Q: What is the target, and where does the binder sit on it?

A: It is a PemK family protein from Candidatus Wolfebacteria, possibly a single domain of it. The binder, a nanobody, covers a patch of strands and neighboring loops. Nothing here is measured: all structures and effects on binding are computed predictions.

Q: The target sequence is: MKKGDIVLVSFPFTDFDNSKLRPAVVLISENNYGDVCLCFITSKIINGKDSIIINKNDNNFQKTGLKVDSTIRVGKIATLEKKIIVGKIGSISITHMKVLNKILREIFYL

The starting nanobody is: DVQLQESGGGLVQAGGSLRLSCAASGSIFSFYMLGWWRQAPGKEREFVARILTEDNKKLADSVKGRFTISIDSAENTLALQMNRLKPEDTAVYYCFAFFEDEYWGQGTQVTVSS

Predicted structure:
């Protein structure tokens, strides 16, 4: 599991059932504490400076493992225990990786 | 608008085989995760198998090597091939699918006699 991987995350907001699954992009993987840093993906199309739209017609869409046009919400960052990751479903393209890195630098004033 | 319908359950002798199918009202490929859970009388619902991609399948230890999960694209169904069935496999088997919410079928009874 590495930066740019798209993973399915079990998000236990409730004590019971924790049935909300959503895709996310790995930003930072593997630390000694078993944590990962992710940003979330939504099926809503959101135009914004902190967003990356992935269209079904993109040449690399099938490699993402996504099922619909989607938005990477780069600003929706979370550090979570690695155990909440159900599994990898794909990865982002090199082109989207470059855009991701640009947005991250802007968000963090680097 | 998502409806799931299981089929293929029934009575079978120990050592036998059954194939369960789950039909979806929309495309079976619209979901991030598909799978099977089962519930025996008086017990909690138990994980059996799930599929994310053809390269990412998981089965419960109790069924590993005997059960196979797959997607039949031609029939638009999720399948569970159950071989070398044991009496302890007796349960109601539920199909589930996940996109943003969970969707469950009504279940199909599998009974394995000794």
């Amino acid at each position: 599991m590495k930066k740019g991987d798209i993973v399915l995350v079990s998000f236990p907001f409730t004590d019971f059932d924790n049935s909300k699954l959503r895709p996310a992009v790995v930003l930072i993987s593997e630390n000694n504490y078993g944590d990962v840093c992710l940003c979330f993906i939504t099926s809503k199309i959101i135009n914004g400076k902190d967003s990356i739209i992935i269209n079904k017609n993109d040449n690399n869409f099938q490699k993402t493992g996504l099922k619909v046009d989607s938005t990477i919400r780069v600003g929706k960052i979370a550090t979570l225990e690695k155990k909440i990751i159900v599994g990898k479903i794909g990865s982002i393209s090199i082109t989207h990786m470059k855009v991701l890195n640009k947005i991250l630098r802007e968000i963090f004033y680097l | 608008d998502v409806q799931l319908q299981e089929s293929g359950g029934g009575l079978v002798q120990a050592g036998g085989s059954l194939r369960l199918s789950c039909a979806a009202s929309g495309s079976i490929f619209s979901f991030y995760m598909l799978g099977w859970w089962r519930q025996a009388p008086g017990k909690e619902r138990e994980f059996v198998a799930r599929i994310l991609t053809e390269d990412n399948k998981k089965l419960a230890d109790s069924v590993k090597g005997r059960f196979t999960i797959s997607i039949d694209s031609a029939e638009n169904t999720l399948a569970l091939q159950m071989n070398r069935l044991k009496p302890e496999d007796t349960a109601v088997y539920y199909c589930f699918a996940f996109f943003e919410d969970e969707y469950w079928g009504q279940g199909t009874q599998v009974t394995v006699s000794s």

With each chain numbered sequentially, what touches what?

A: In CDR1, binder Y32 lies against target L8, P23, L66, K67 and I89, and M33 against L21. In CDR2, L52 covers target V86, G87 and I89, while R50 and N56 hydrogen-bond to the backbone of V86 and K88, respectively. In CDR3, F98 rests on target S19, K20 and L21, F99 meets V68, E100 hydrogen-bonds to S43, and D101 forms a salt bridge with K20. Each variant is compared with its parent, the best design so far.

Q: Is predicted binding stronger or weaker with E102R, in CDR3?

A: Stronger. The glutamate only grazes target D17 and S19. Arginine lies along F16 and D17, hydrogen-bonds to their backbone and forms a salt bridge with D17, so it plausibly suits this acidic spot. Binder E100 also gains a backbone-to-backbone hydrogen bond with target L21. E102R is carried forward.

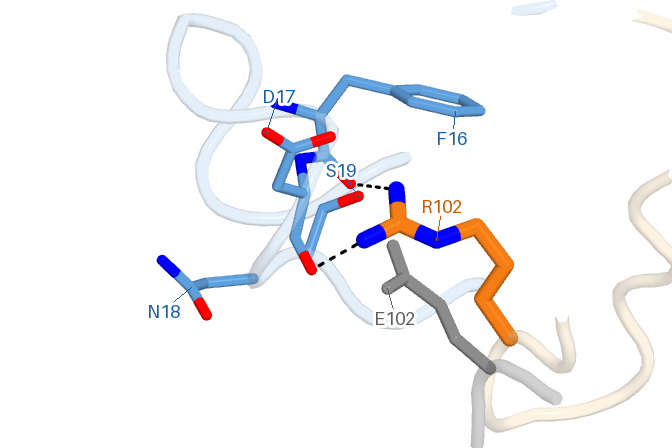
E102R beside target F16, D17, N18 and S19, with the old side chain in gray, the new one in orange and target residues in blue. Only one of the repeated predictions is pictured each time, with dashes for its possible hydrogen bonds; the discussion ignores those that don't recur across predictions.

Q: Is the F98L variant, also in CDR3, predicted to be the better binder?

A: No, far worse. The phenylalanine spreads over target F16, S19, K20 and L21, whereas with leucine the nanobody has no reliable placement. Being hydrophobic is apparently not enough here.

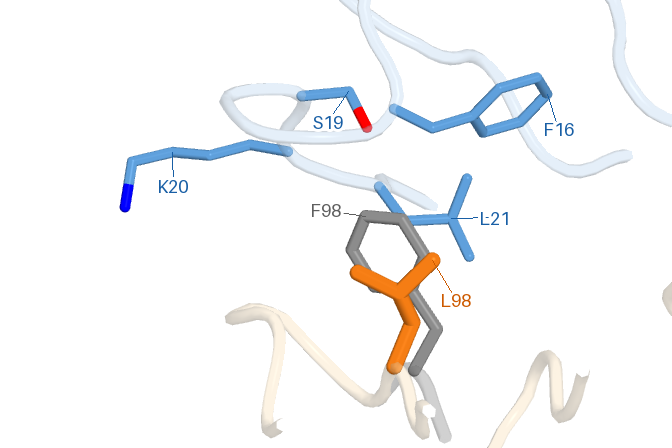
F98L with target F16, S19, K20 and L21.

Q: If L52Y in CDR2 is the only difference, does predicted binding stay the same?

A: No, it falls sharply. Leucine fits against target L8, V86, G87 and I89, a largely nonpolar strand surface. The tyrosine variant cannot be positioned with confidence, perhaps because the ring is too bulky.

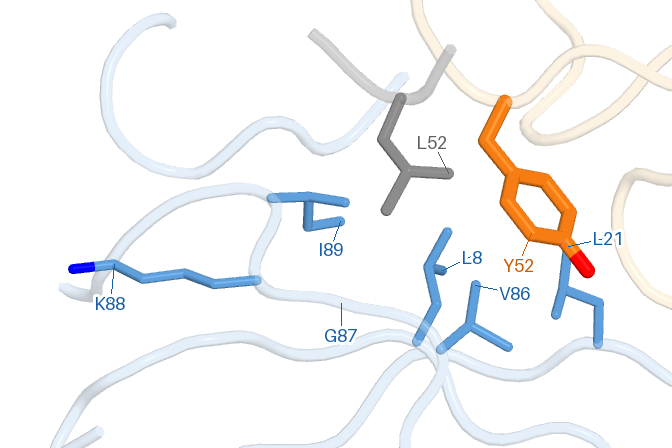
L52Y with target L8, V86, G87 and I89.

Q: Stronger or weaker predicted binding for R102Y?

A: Neither; about equal. Tyrosine trades the arginine's contacts with target F16 and D17 for a hydrogen bond to the S19 backbone, and binder E100 loses its bond to L21. The salt bridge with D17 therefore seems dispensable. The parent keeps R102.

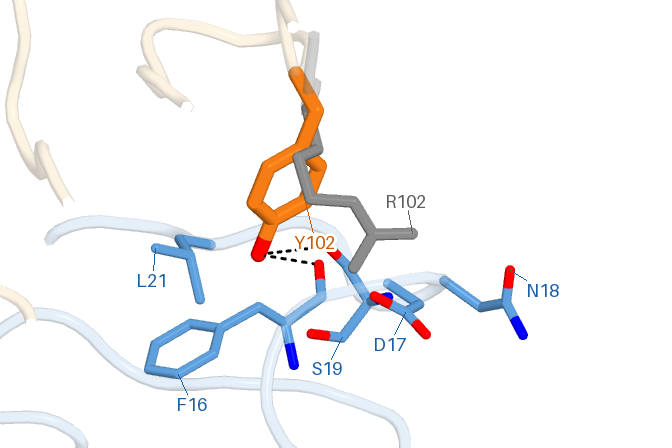
R102Y with target F16, D17, N18 and S19.

Q: Is T53N, in CDR2, expected to bind better?

A: Yes, it is predicted better. Threonine rests against target I89, while the more polar asparagine only brushes K88 and I89. The contacts do not explain the gain. The parent now carries E102R/T53N.

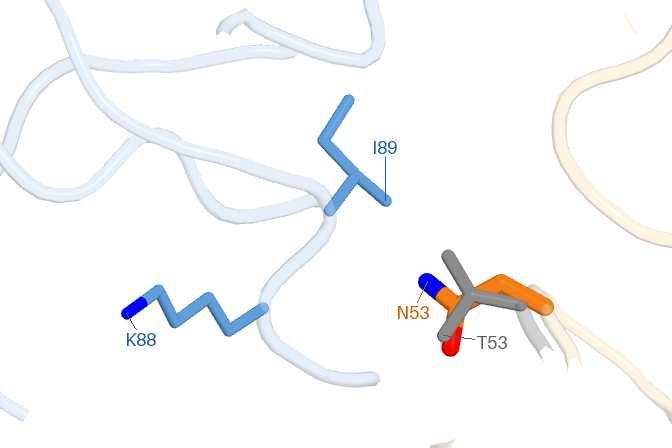
T53N with target K88 and I89.

Q: Does L52K leave predicted binding unchanged?

A: No, it drops a long way. Leucine covers target L8, V86 and G87, and the lysine variant has no dependable binding arrangement. A charge is probably costly on this nonpolar surface. Taken with tyrosine, this suggests a need for a compact hydrophobic side chain.

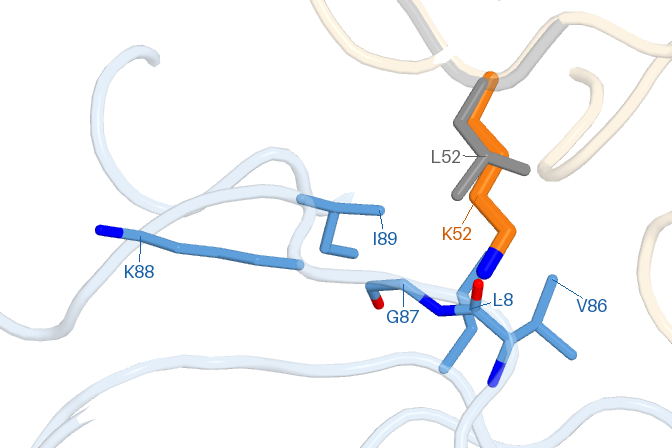
L52K, laid onto the parent's pose, with target L8, V86, G87 and I89.

Q: Which way does R102S move predicted binding?

A: It is much weaker. In this parent the arginine only skims target D17 and N18, so its earlier salt bridge is not a constant feature. Serine lightly touches F16, D17 and S19. The bond between binder E100 and target L21 disappears, but it does with tyrosine too, so that alone cannot explain the drop.

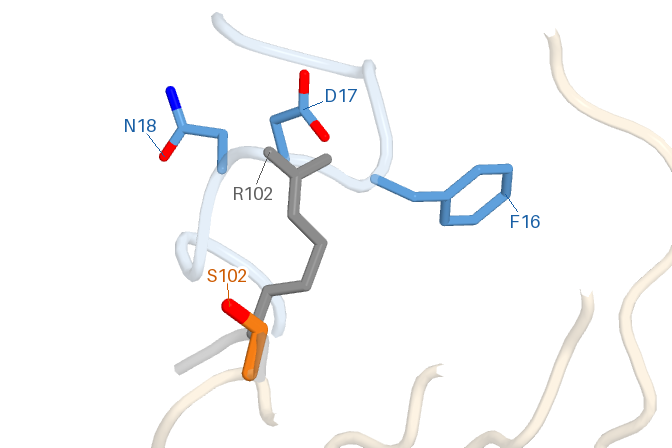
R102S with target F16, D17 and N18.

Q: Is R50G, in CDR2, predicted to improve on the parent?

A: No, it is predicted worse. Arginine reaches the backbone of target V86 with a hydrogen bond, while glycine has no side chain and makes no lasting contact. Binder N56 gains a bond to the K88 backbone, but E100 loses its bond to L21. The long hydrogen-bond donor appears useful.

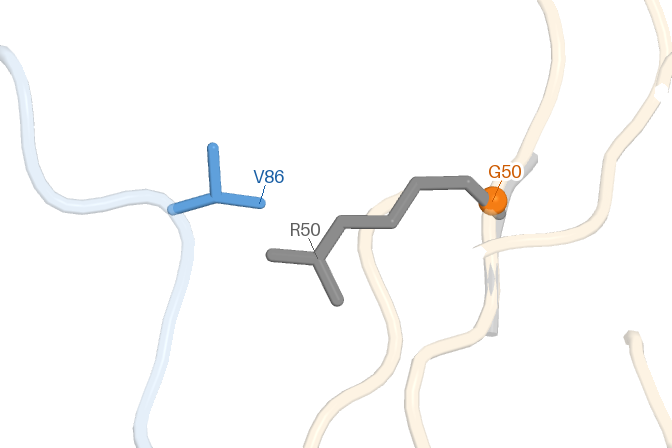
R50G with target V86.

Q: With R102H alone, does modelled binding hold steady?

A: No, it decreases. Histidine grazes target D17 and N18 much as arginine does, along with S19, and binder E100 again loses its bond to L21. Such similar side-chain contacts offer no clear reason for the decline.

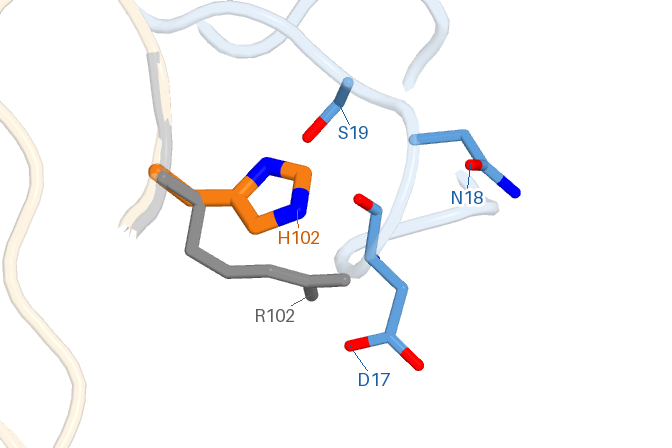
R102H with target D17, N18 and S19.

Q: Is R102D computed to bind more strongly or more weakly?

A: Neither; about the same. Aspartate gives up the light touch on target D17 and N18 and makes no steady contact. Binder N53 gains a hydrogen bond to the K88 backbone, while the E100 bond to L21 and the D101 salt bridge with K20 go. Since opposite charges fare alike, no simple charge rule describes position 102. R102 stays.

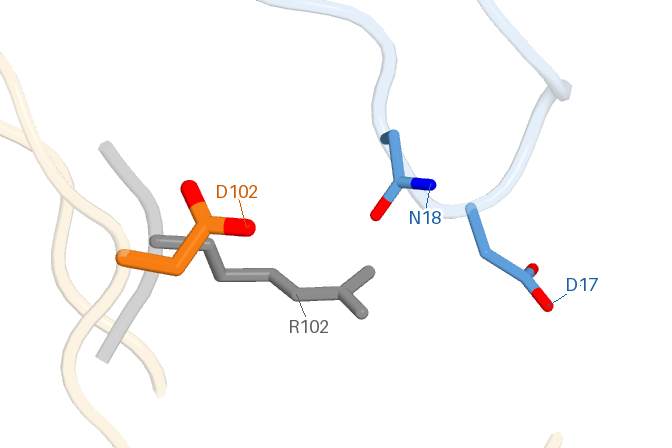
R102D with target D17 and N18.

Q: Does Y32M, in CDR1, make a better predicted binder?

A: No, a far worse one. Tyrosine nestles against target L8, L66, K67 and I89 and hydrogen-bonds to the K67 backbone. With methionine, the prediction finds no convincing fit. A flexible chain probably cannot replace the broad, rigid ring.

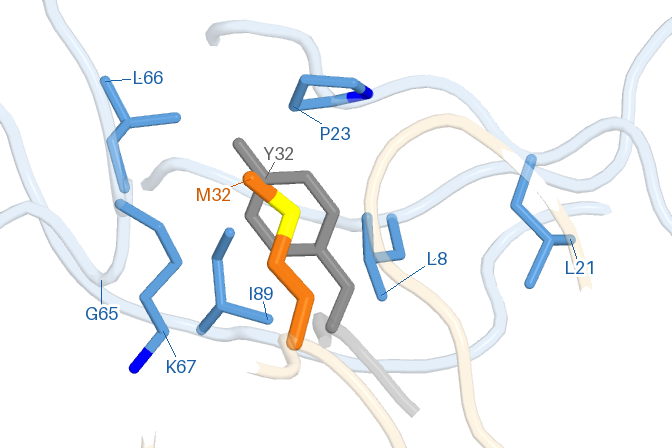
Y32M with target L8, L66, K67 and I89.

Q: If only F98Q is changed, is binding expected to remain the same?

A: No, it is expected to rise greatly. In this parent the phenylalanine leans on target L21. Glutamine keeps that contact and adds a hydrogen bond to the S19 backbone, although binder E100 loses its bond to S43. The amide likely satisfies a backbone group that neither phenylalanine nor leucine can. The parent becomes E102R/T53N/F98Q.

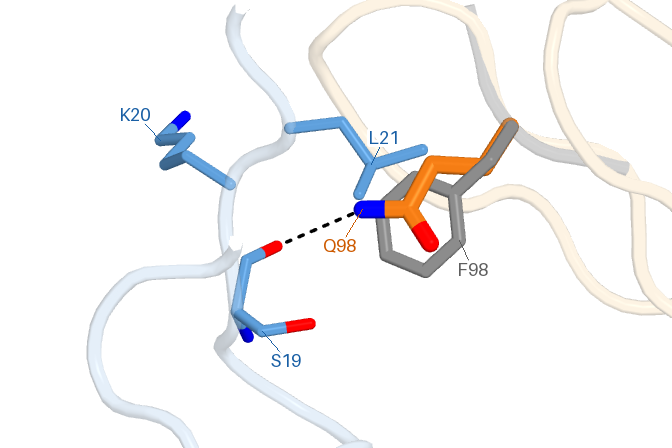
F98Q with target S19, K20 and L21.

Q: Stronger or weaker with Y32L, by prediction?

A: Far weaker. Tyrosine spans target L8, P23, L66, K67 and I89, but leucine reaches only L8 and K67. Binder F99 also comes away from target V68. As with methionine, a smaller, nonaromatic side chain seems unable to fill the space.

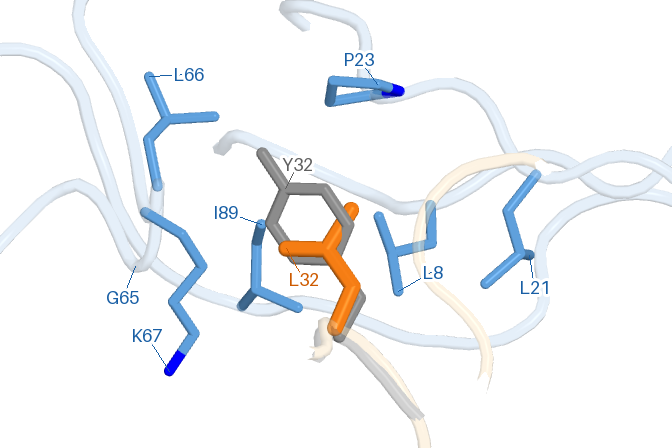
Y32L with target L8, P23, L66, K67 and I89.

Q: Is the Y32W variant predicted to be the better binder?

A: No, worse. Tryptophan keeps target L8, P23, K67 and I89, adds L21 and hydrogen-bonds to the G65 backbone. However, it loses L66, and binder F99 leaves V68. The milder penalty than with leucine or methionine suggests that an aromatic ring matters, with tyrosine the closer fit.

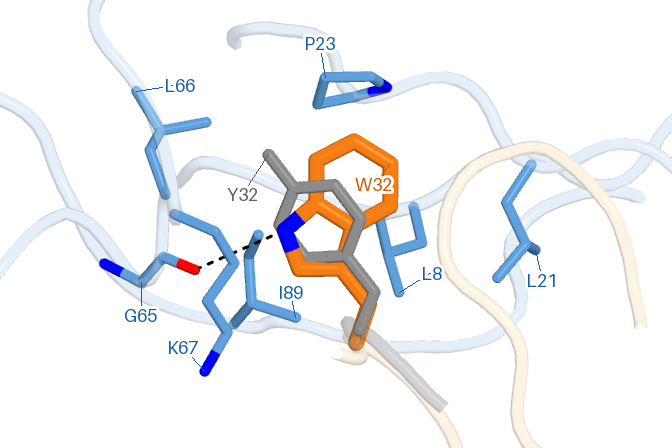
Y32W with target L8, L21, P23, G65, K67 and I89.

Q: Does predicted binding stay level with F99Q, in CDR3?

A: No, it decreases. Phenylalanine sits against target V68, whereas glutamine only brushes L21 and K67. Binder W104 picks up a contact with target D17, but that apparently does not make up for the lost hydrophobic pairing.

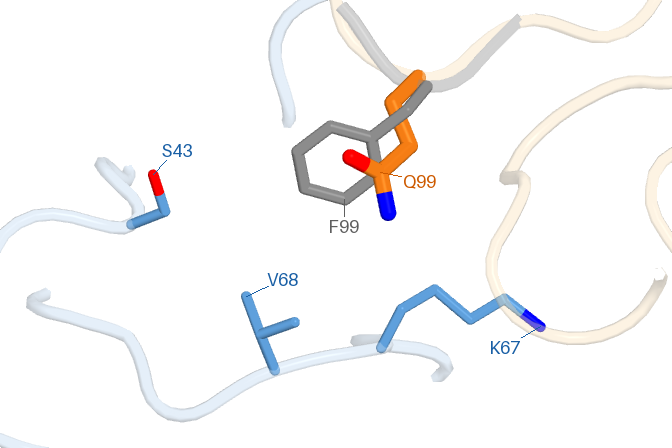
F99Q with target S43, K67 and V68.

Q: Does Q98H strengthen or weaken modelled binding?

A: It weakens it. Histidine lies against target K20 and L21 but lacks glutamine's hydrogen bond to the S19 backbone. The decline comes despite new bonds from binder E100 to S43 and from R102 to the D17 backbone, which supports the idea that the S19 bond is valuable.

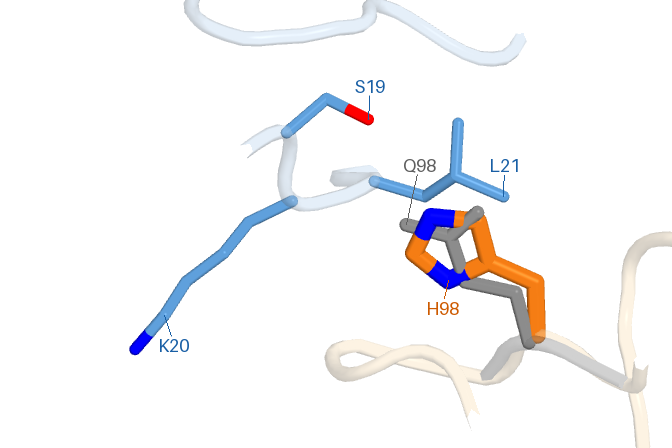
Q98H with target S19, K20 and L21.

Q: Is F99D expected to outperform the parent?

A: No, it is predicted far worse. Aspartate loses target V68 and scarcely reaches L21, and binder D101 no longer rests against K20. A short, charged side chain is probably a poor partner for valine, and it also adds another acid beside binder E100 and D101.

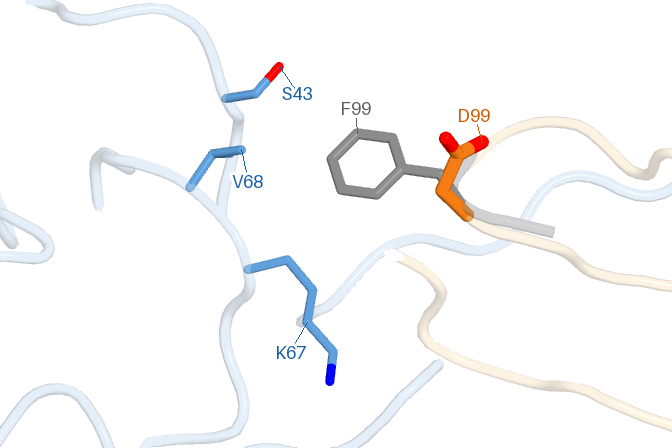
F99D with target S43, K67 and V68.

Q: With F99V as the sole change, is predicted binding the same?

A: No, it goes down. Valine is hydrophobic, yet it misses target V68 and only skims L21, while binder R102 gains a hydrogen bond to S19. Every replacement tried at 99 loses V68, so reach as well as nonpolar character seems to count.

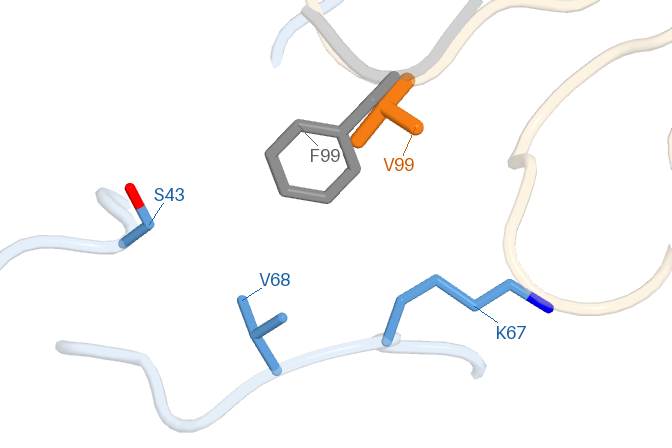
F99V with target S43, K67 and V68.

Q: Which design is best overall?

A: E102R/T53N/F98Q, which is predicted to bind far better than the start and has a confidently modelled interface. Its sequence is: DVQLQESGGGLVQAGGSLRLSCAASGSIFSFYMLGWWRQAPGKEREFVARILNEDNKKLADSVKGRFTISIDSAENTLALQMNRLKPEDTAVYYCFAQFEDRYWGQGTQVTVSS

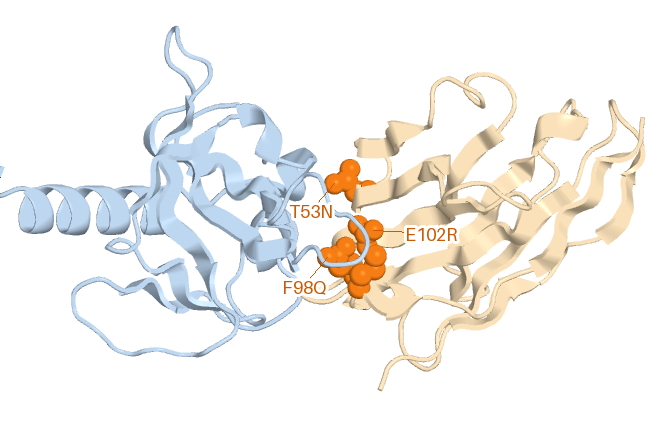
The final complex, with the target in pale blue, the binder in pale orange and the side chains changed by E102R/T53N/F98Q as orange spheres.

Q: What does this target want from a binder?

A: The predictions favor well-fitted nonpolar contacts combined with hydrogen bonds to the target's backbone. Binder position 32 prefers tyrosine against target L8, P23, L66, K67 and I89. Position 52 prefers a compact hydrophobe, leucine, over L8, V86 and G87, and position 99 needs the reach of phenylalanine to meet V68. Glutamine at 98 bonds to the S19 backbone while touching L21, and arginine at 50 bonds to the V86 backbone.

Other binder contacts in the final model are not tested by any change. The F29 backbone bonds to target K67, M33 meets L21, E100 pairs with the L21 backbone and forms a salt bridge with R22, and D101 forms one with K20. At the margins, asparagine is favored over threonine at 53, and arginine, tyrosine and aspartate fare similarly at 102, for reasons the contacts leave unclear.

The predictions argue against nonaromatic or oversized residues at 32, bulk or positive charge at 52, glycine at 50, leucine or a ring at 98, small or polar residues at 99, and serine, histidine or glutamate at 102.